Student: The target is a DUF192 domain-containing protein from the Parcubacteria group: MGGEVFVYDVADTYLLREQGLSGRDQLDPGSGMIFVFPKDDQYGFWMKDMRFSIDIIWLDSRYRIVDVKKDATPASYPEIFSPSQSARYVAEVRAGFFEERHLKIGDTLEILR

The starting design is a 68-residue minibinder: MAIDVDVDPENKRASVTIPVDSEEDLKMYKELAMDFAKKIAKFRLGSDRFRFEYTYSNGVLTVDASAL

A model of the two together, with the target as the first chain:
């Protein structure tokens, strides 16, 4: 189902996670950002300074999808999106990724570097 | 952009950290961070009553919710 290799930028420090994809003009096809957190928690995300829409996918420590915000738009700022369960990783990917890949809650998202 | 969260159940505390570019936005961000911290604290700590503390330093707002 989702065995393809994708190149993800990694945000594994406070500063990188704070920056996220903000300020970028676009995401290349097959690109995204994986946020790595030091512990399981219900991390919030918003579209501050974003220039394009994205899907936000919250993952547990085993990369299992626990929640998703599909088509988060720049106009939604300052709304904070947060998951219904704790997450360890979050993937920010192009809008439509989740639906186009027929992903669902409980699926494991393959993250390769 | 990620909004950092730290829950410390041992000390009954939930913390939310938001970058704030301008002090003019600080009132709005305090309200957003407080609402988010309440949501997390109720969910993770199981309390309905909290004491809030706010710290703004080096462009970063931290809101701590401590369960009463």
């Amino acid at each position: 189902m989702g065995g393809e290799v994708f190149v993800y930028d990694v945000a594994d420090t406070y500063l990188l996670r704070e920056q996220g994809l903000s300020g970028r003009d676009q995401l290349d096809p097959g690109s995204g950002m994986i946020f790595v957190f030091p512990k399981d928690d219900q991390y919030g995300f918003w579209m501050k300074d974003m220039r394009f829409s994205i899907d936000i996918i919250w993952l547990d420590s085993r990369y299992r999808i626990v929640d998703v915000k599909k088509d988060a738009t720049p106009a939604s700022y300052p709304e904070i999106f947060s998951p219904s369960q704790s997450a360890r990783y979050v993937a920010e990917v192009r809008a439509g990724f989740f639906e186009e890949r027929h992903l669902k809650i409980g699926d494991t998202l393959e993250i390769l570097r | 952009m990620a909004i950092d969260v730290d829950v410390d159940p041992e000390n009954k505390r939930a913390s939310v950290t938001i970058p704030v570019d301008s002090e003019e936005d600080l009132k709005m961000y305090k309200e957003l961070a407080m609402d988010f911290a309440k949501k997390i604290a109720k969910f993770r700590l199981g309390s309905d009553r909290f004491r809030f503390e706010y710290t703004y330093s080096n462009g970063v707002l931290t809101v701590d919710a401590s369960a009463l």

Tutor: Every structure and outcome here is a prediction, with no binding measurement behind it.

Student: Is the Pro19→Lys version a better binder than the starting design?

Tutor: Yes, it is predicted to be better, and it becomes the reference, our best design so far. Either residue, on the binder's second strand, rests against target Glu18. Lysine may suit that acidic neighbour, although no salt bridge appears, and its backbone fits a strand more readily than proline's. Elsewhere, binder Arg44 gains contacts with target Gln42 and Ser86.

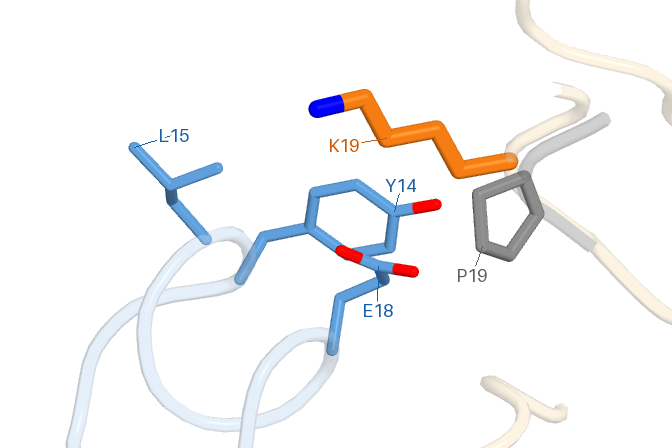
Pro19→Lys near target Tyr14, Leu15 and Glu18, with the old side chain gray, the new one orange and target residues blue. Each close-up shows one of several predicted models, with close polar atoms joined by dashes; the text follows the consensus of the predictions, so the two can differ.

Student: Say whether Phe43→Arg raises binding.

Tutor: It doesn't; predicted binding is flat. This position on the binder's first helix trades packing against target Gln42 for a hydrogen bond to the backbone of target Pro83. The two may be worth about the same, and Phe43 stays.

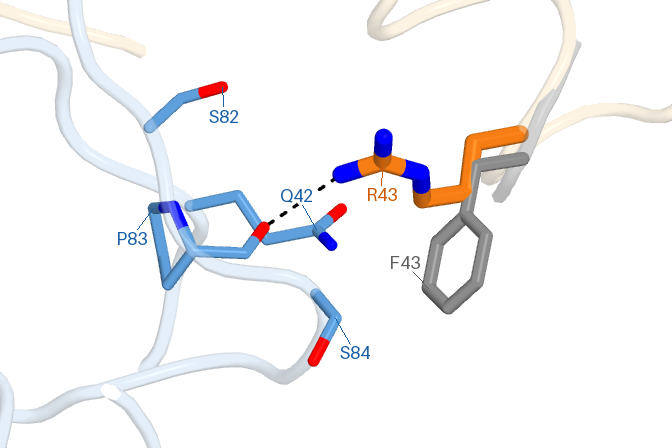
Phe43→Arg with target Gln42, Ser82, Pro83 and Ser84.

Student: What would you anticipate from Tyr29→Phe?

Tutor: A steep predicted decline. From the first helix, binder Tyr29 lies against target Trp46 and hydrogen-bonds to target Lys48 and Tyr77. Phenylalanine lacks only the hydroxyl, yet the complex can no longer be placed reliably, which suggests that this polar tip helps anchor the helix.

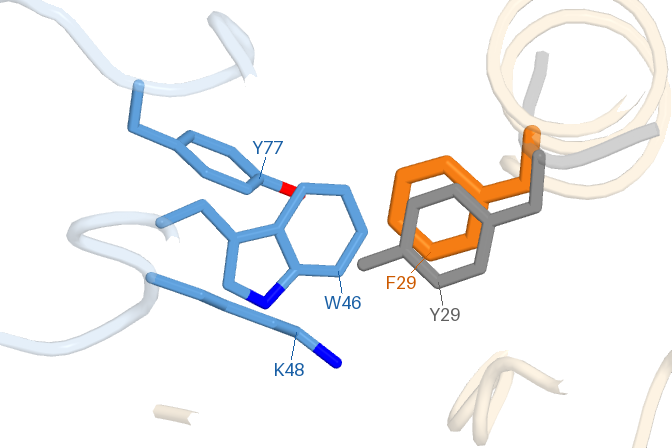
Tyr29→Phe with target Trp46, Lys48 and Tyr77.

Student: Is the Lys12→His/Lys19→Pro/Met28→Glu/Tyr29→Asp variant stronger than the reference?

Tutor: No, it is predicted to be weaker. On the binder's helix, Glu28 loses methionine's contact with target Pro78, while Asp29 gives up Trp46 and only grazes Tyr77. On the second strand, Pro19 touches target Glu18 and Trp46, and position 12 has no lasting contact either way. Swapping two packing side chains for acids plausibly hurts, but the four changes cannot be separated.

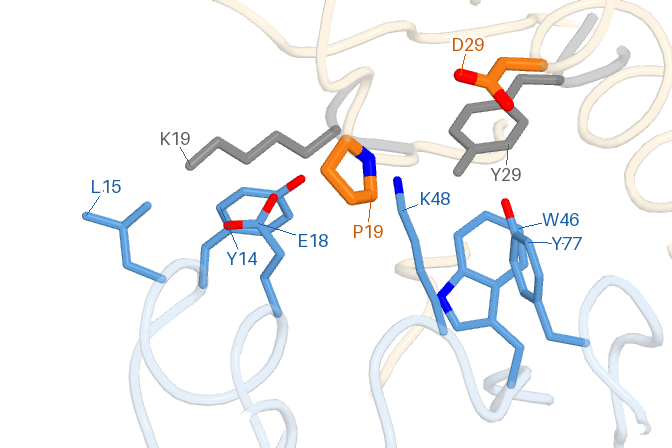
Lys19→Pro and Tyr29→Asp with target Glu18, Trp46, Lys48 and Tyr77.

Student: Categorise Ile40→Val: affinity-enhancing, affinity-reducing or affinity-neutral.

Tutor: Affinity-neutral, by prediction. Both side chains merely brush target Gln42 from the binder's helix, so one carbon fewer probably matters little. Binder Arg44 loses its hydrogen bond to target Ser86 without evident cost. The reference stands.

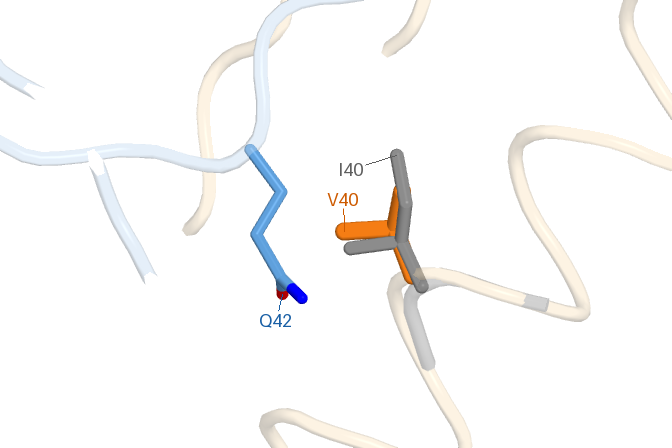
Ile40→Val beside target Gln42.

Student: Does Val7→Thr/Ile40→Val/Arg44→Gln/Val60→Ile make a better binder?

Tutor: Yes, the prediction is better, and all four changes enter the reference. On the first strand, Thr7 keeps valine's backbone bond to target Lys39 and hydrogen-bonds to target Asp41, where valine only packed. On the helix, Gln44 gives up arginine's salt bridge with Asp41 but hydrogen-bonds to target Gln42 and Ser86. Val40 remains marginal, and Ile60, on the fourth strand, just reaches target Tyr14. Neutral polar groups may suit the loop around Asp41, though no single change can take the credit.

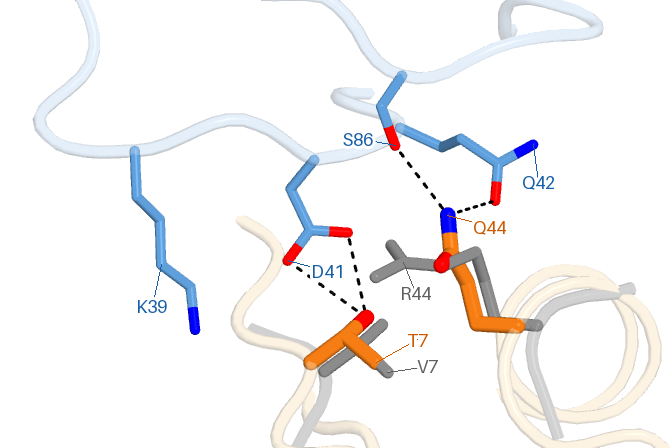
Arg44→Gln and Val7→Thr with target Lys39, Asp41, Gln42 and Ser86.

Student: Say whether Met1→Gly/Met28→Leu raises binding.

Tutor: It does, by a large predicted margin, and this becomes the reference. Gly1 sheds methionine's contacts with target Glu18, Ser22 and Lys48 but keeps the backbone pairing with target Trp46. Leu28 settles against target Pro78, which methionine only skimmed in the previous reference, and binder Lys19 now reaches target Leu15. A less crowded strand tip, a snugger helix, or both could be responsible.

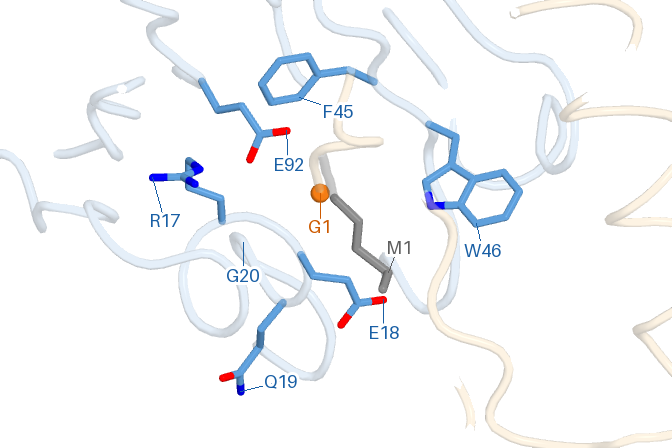
Met1→Gly with target Arg17, Glu18, Phe45 and Trp46.

Student: What would you expect from Asp4→Glu?

Tutor: Essentially no change in predicted binding. The longer acid on the binder's first strand still lies against target Tyr14 and adds a salt bridge with target Arg17. Such pairs can gain little once they pay for displacing water, which may be the case here. Asp4 stays.

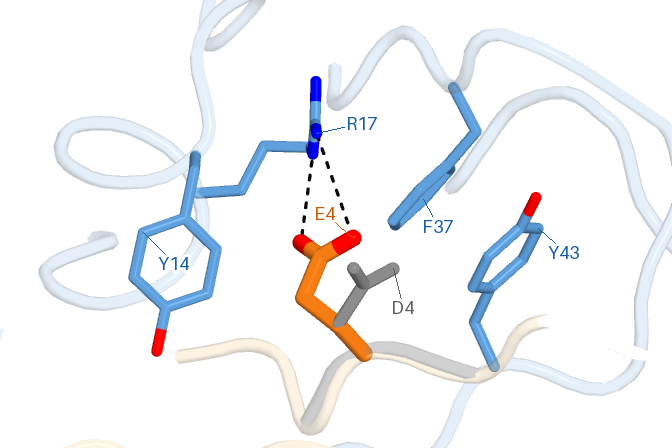
Asp4→Glu with target Tyr14, Arg17, Phe37 and Tyr43.

Student: Is the Leu28→Phe variant a stronger binder?

Tutor: No, it is predicted to be far weaker. Binder Leu28 sits against target Pro78, whereas the phenylalanine design has no dependable binding position. A rigid ring may be too bulky for that spot, though there are no new contacts to confirm it.

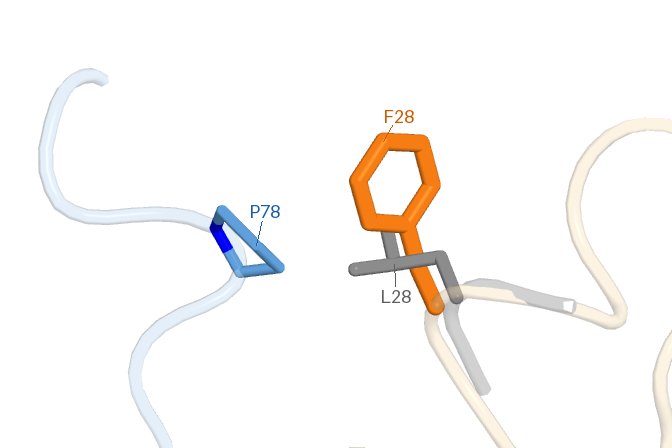
Leu28→Phe, laid onto the earlier design's pose, beside target Pro78.

Student: How would you categorise Tyr29→Phe/Phe36→Leu?

Tutor: Strongly affinity-reducing in the prediction, with no trustworthy model of the complex. The binder's helix loses the hydroxyl that bonds to target Tyr77, along with the Phe36 ring that covers target Gly44, Ile80 and Ser82. Tyr29→Phe was already very damaging alone, so this says little about leucine at 36.

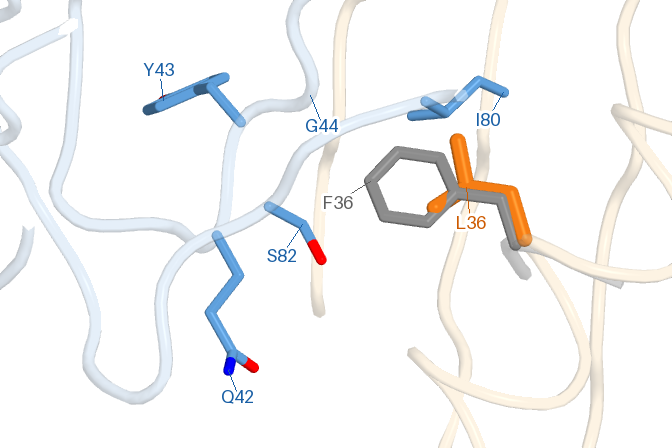
Phe36→Leu, laid onto the earlier design's pose, with target Gly44, Ile80 and Ser82.

Student: Is the Ile3→Gln version a better binder than the reference?

Tutor: No, it is predicted to be much poorer. Binder Ile3 pairs its backbone with target Gly44 and tucks its side chain against Gly44, Trp46 and Ile80. With glutamine, the docking becomes uncertain, probably because a polar amide is ill suited to that greasy patch.

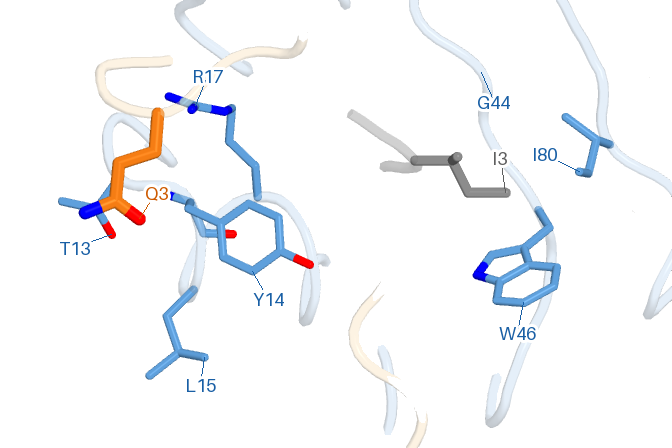
Ile3→Gln, laid onto the earlier design's pose, with target Gly44, Trp46 and Ile80.

Student: Say whether Ala2→Phe/Tyr29→Ala raises binding.

Tutor: It doesn't; it sharply lowers predicted binding. On the first strand, Ala2 nestles among target Arg17, Phe35, Phe37 and Phe45 and bonds to Arg17 through the backbone. Phe2 reaches target Tyr14 and Glu18 but loses Phe35 and that bond, while binder Asp4 and Thr17 part from Tyr14. Ala29 keeps none of tyrosine's contacts. Crowding at 2 and a gap at 29 are both plausible causes.

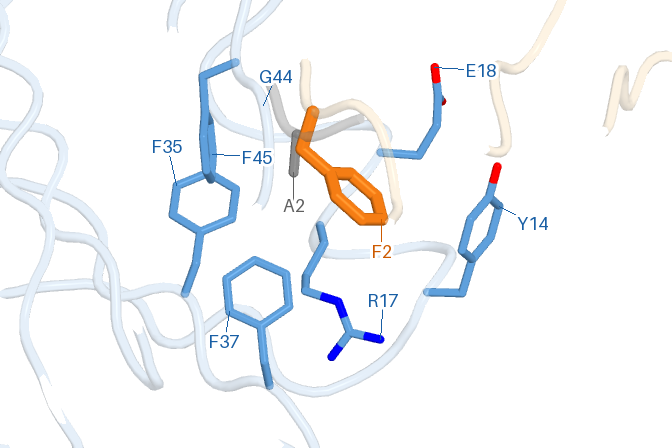
Ala2→Phe with target Tyr14, Arg17, Phe35, Phe37 and Phe45.

Student: What outcome would you anticipate for Lys19→Pro alone?

Tutor: A large predicted decline. In the reference, binder Lys19 leans on target Leu15 and Glu18 and makes a backbone hydrogen bond to target Tyr14. Proline touches Glu18, Trp46 and Lys48 instead and loses that bond, perhaps because it has no backbone NH and restricts the strand. Binder Leu28 also leaves target Pro78. This agrees with the earlier preference for lysine here.

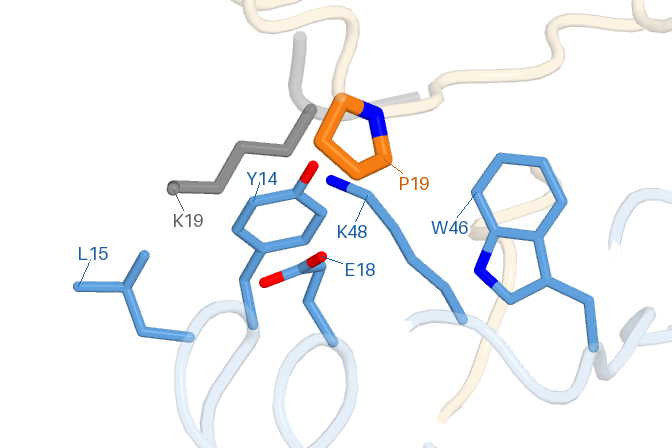
Lys19→Pro with target Tyr14, Leu15, Glu18, Trp46 and Lys48.

Student: Is the Ile18→Met variant stronger than the reference?

Tutor: No, the two are predicted to be equivalent. Either hydrophobic side chain reaches target Trp46 from the binder's second strand, so the exact shape seems flexible. Binder Tyr29 regains a bond to target Lys48, while Leu28 slips off target Pro78. Ile18 stays.

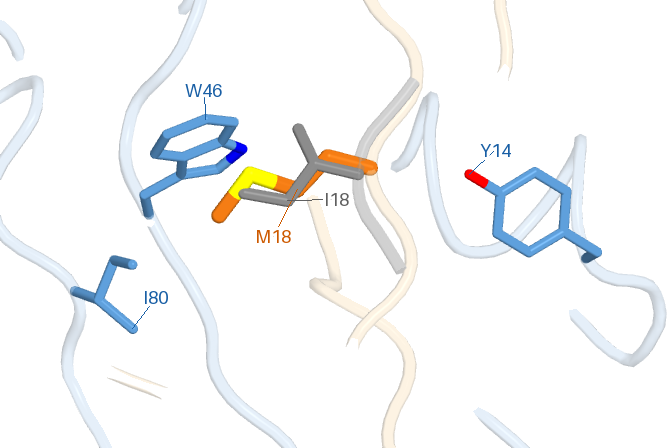
Ile18→Met with target Tyr14, Trp46 and Ile80.

Student: Categorise Phe36→Trp for me.

Tutor: It is predicted to be strongly affinity-reducing. Tryptophan keeps target Ile80 and hydrogen-bonds to target Ser82, but loses phenylalanine's contact with Gly44, and binder Lys39 loses its own bond to Ser82. Glycine leaves a shallow surface that a ring can lie on, and the larger ring apparently fits it less well.

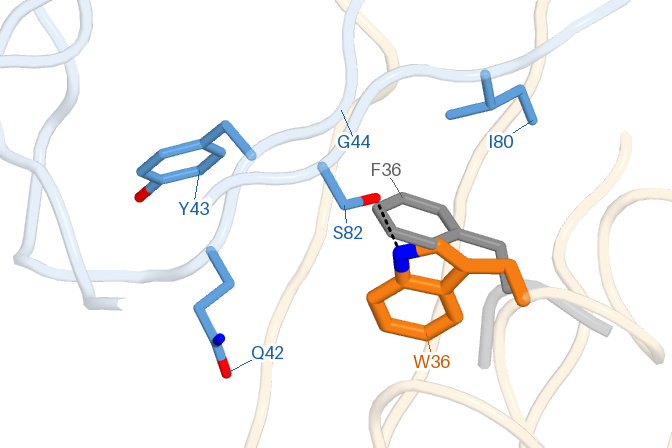
Phe36→Trp with target Gly44, Ile80 and Ser82.

Student: Does Asp21→Arg/Tyr29→Phe give a better binder?

Tutor: No, a far poorer one is predicted, and its placement is unreliable. Asp21, in a binder loop, forms a salt bridge with target Lys48 but sits near the acidic Glu18 and Asp49. Arginine could please those acids while repelling the lysine. Since Tyr29→Phe alone is enough to unsettle the complex, arginine's own effect remains unknown.

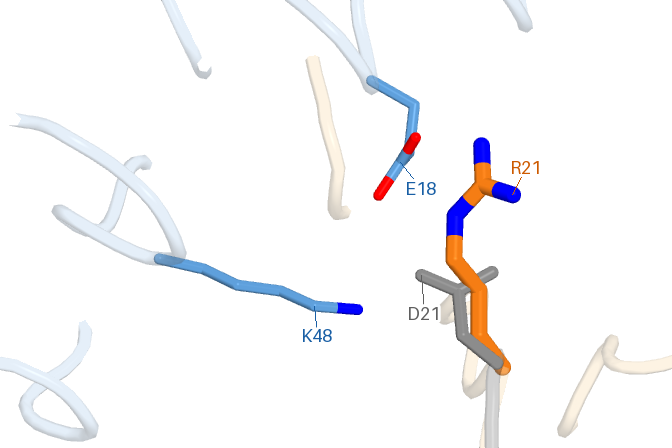
Asp21→Arg, laid onto the earlier design's pose, with target Glu18 and Lys48.

Student: Say whether Gly1→Gln raises binding.

Tutor: It doesn't; it lowers predicted binding. Glutamine keeps the backbone pairing with target Trp46, adds hydrogen bonds to Ser22 and Trp46, and touches Glu18 and Lys48. However, binder Lys19 loses target Leu15 and binder Leu28 loses target Pro78. A long side chain at the strand's tip may nudge the rest of the binder out of place, which would also fit the earlier result with methionine.

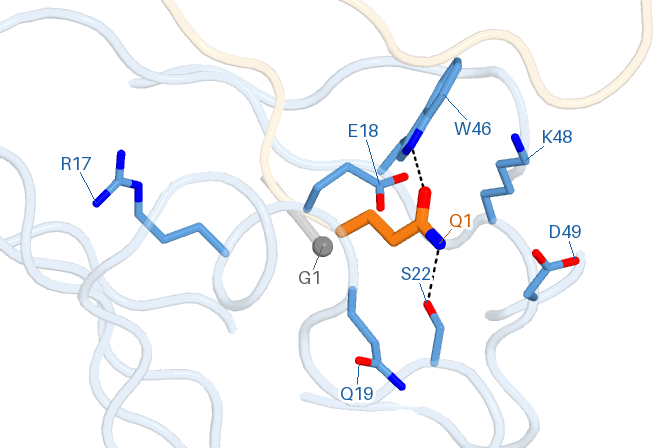
Gly1→Gln with target Glu18, Ser22, Trp46 and Lys48.

Student: And what would you expect from Ile3→Thr?

Tutor: A severe predicted decline, leaving no credible bound arrangement. Threonine is branched like isoleucine and suits a strand, but it is smaller and carries a hydroxyl. Together with glutamine's result, this suggests that target Gly44, Trp46 and Ile80 call for hydrophobic bulk.

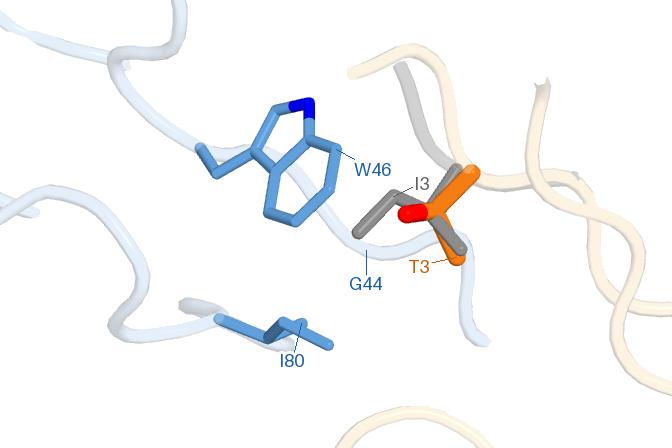
Ile3→Thr, laid onto the earlier design's pose, with target Gly44, Trp46 and Ile80.

Student: Which design is best overall?

Tutor: The one carrying Met1→Gly/Val7→Thr/Pro19→Lys/Met28→Leu/Ile40→Val/Arg44→Gln/Val60→Ile. It is predicted to bind far better than the start, with a confidently modelled interface: GAIDVDTDPENKRASVTIKVDSEEDLKLYKELAMDFAKKVAKFQLGSDRFRFEYTYSNGILTVDASAL

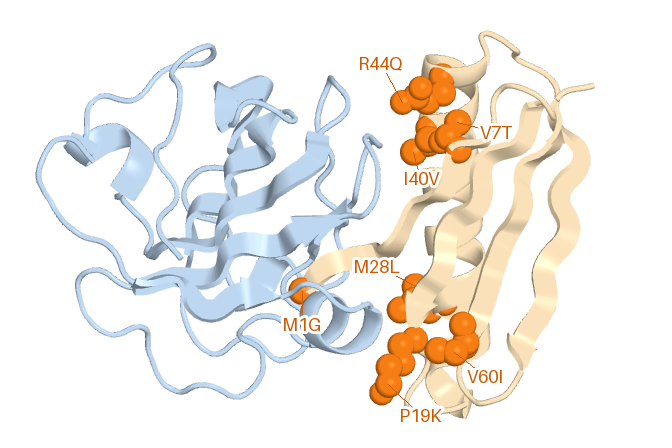
The whole final complex, with the target pale blue, the binder pale orange and side chains that differ from the start as orange spheres.

Student: What does this target want from a binder?

Tutor: The predictions favor a first strand that pairs with target Gly44 and Trp46, with glycine at binder position 1, hydrophobic isoleucine at 3 and, less certainly, small alanine at 2. On the helix they favor Leu28 against target Pro78, Tyr29 with its hydroxyl by Trp46 and Tyr77, and Phe36 over Gly44 and Ile80. Position 19 prefers lysine beside target Leu15 and Glu18. Neutral polar residues at 7 and 44 appear to suit the region around target Asp41 and Gln42, although they were only tested with other changes. Binder positions 4, 18, 40 and 43 tolerate the substitutions tried.

The predictions argue against polar residues at 3, proline at 19, losing the hydroxyl at 29, and extra bulk at 1, 28 or 36. An added hydrogen bond or salt bridge does not by itself improve predicted binding, particularly when it comes at the expense of packing elsewhere.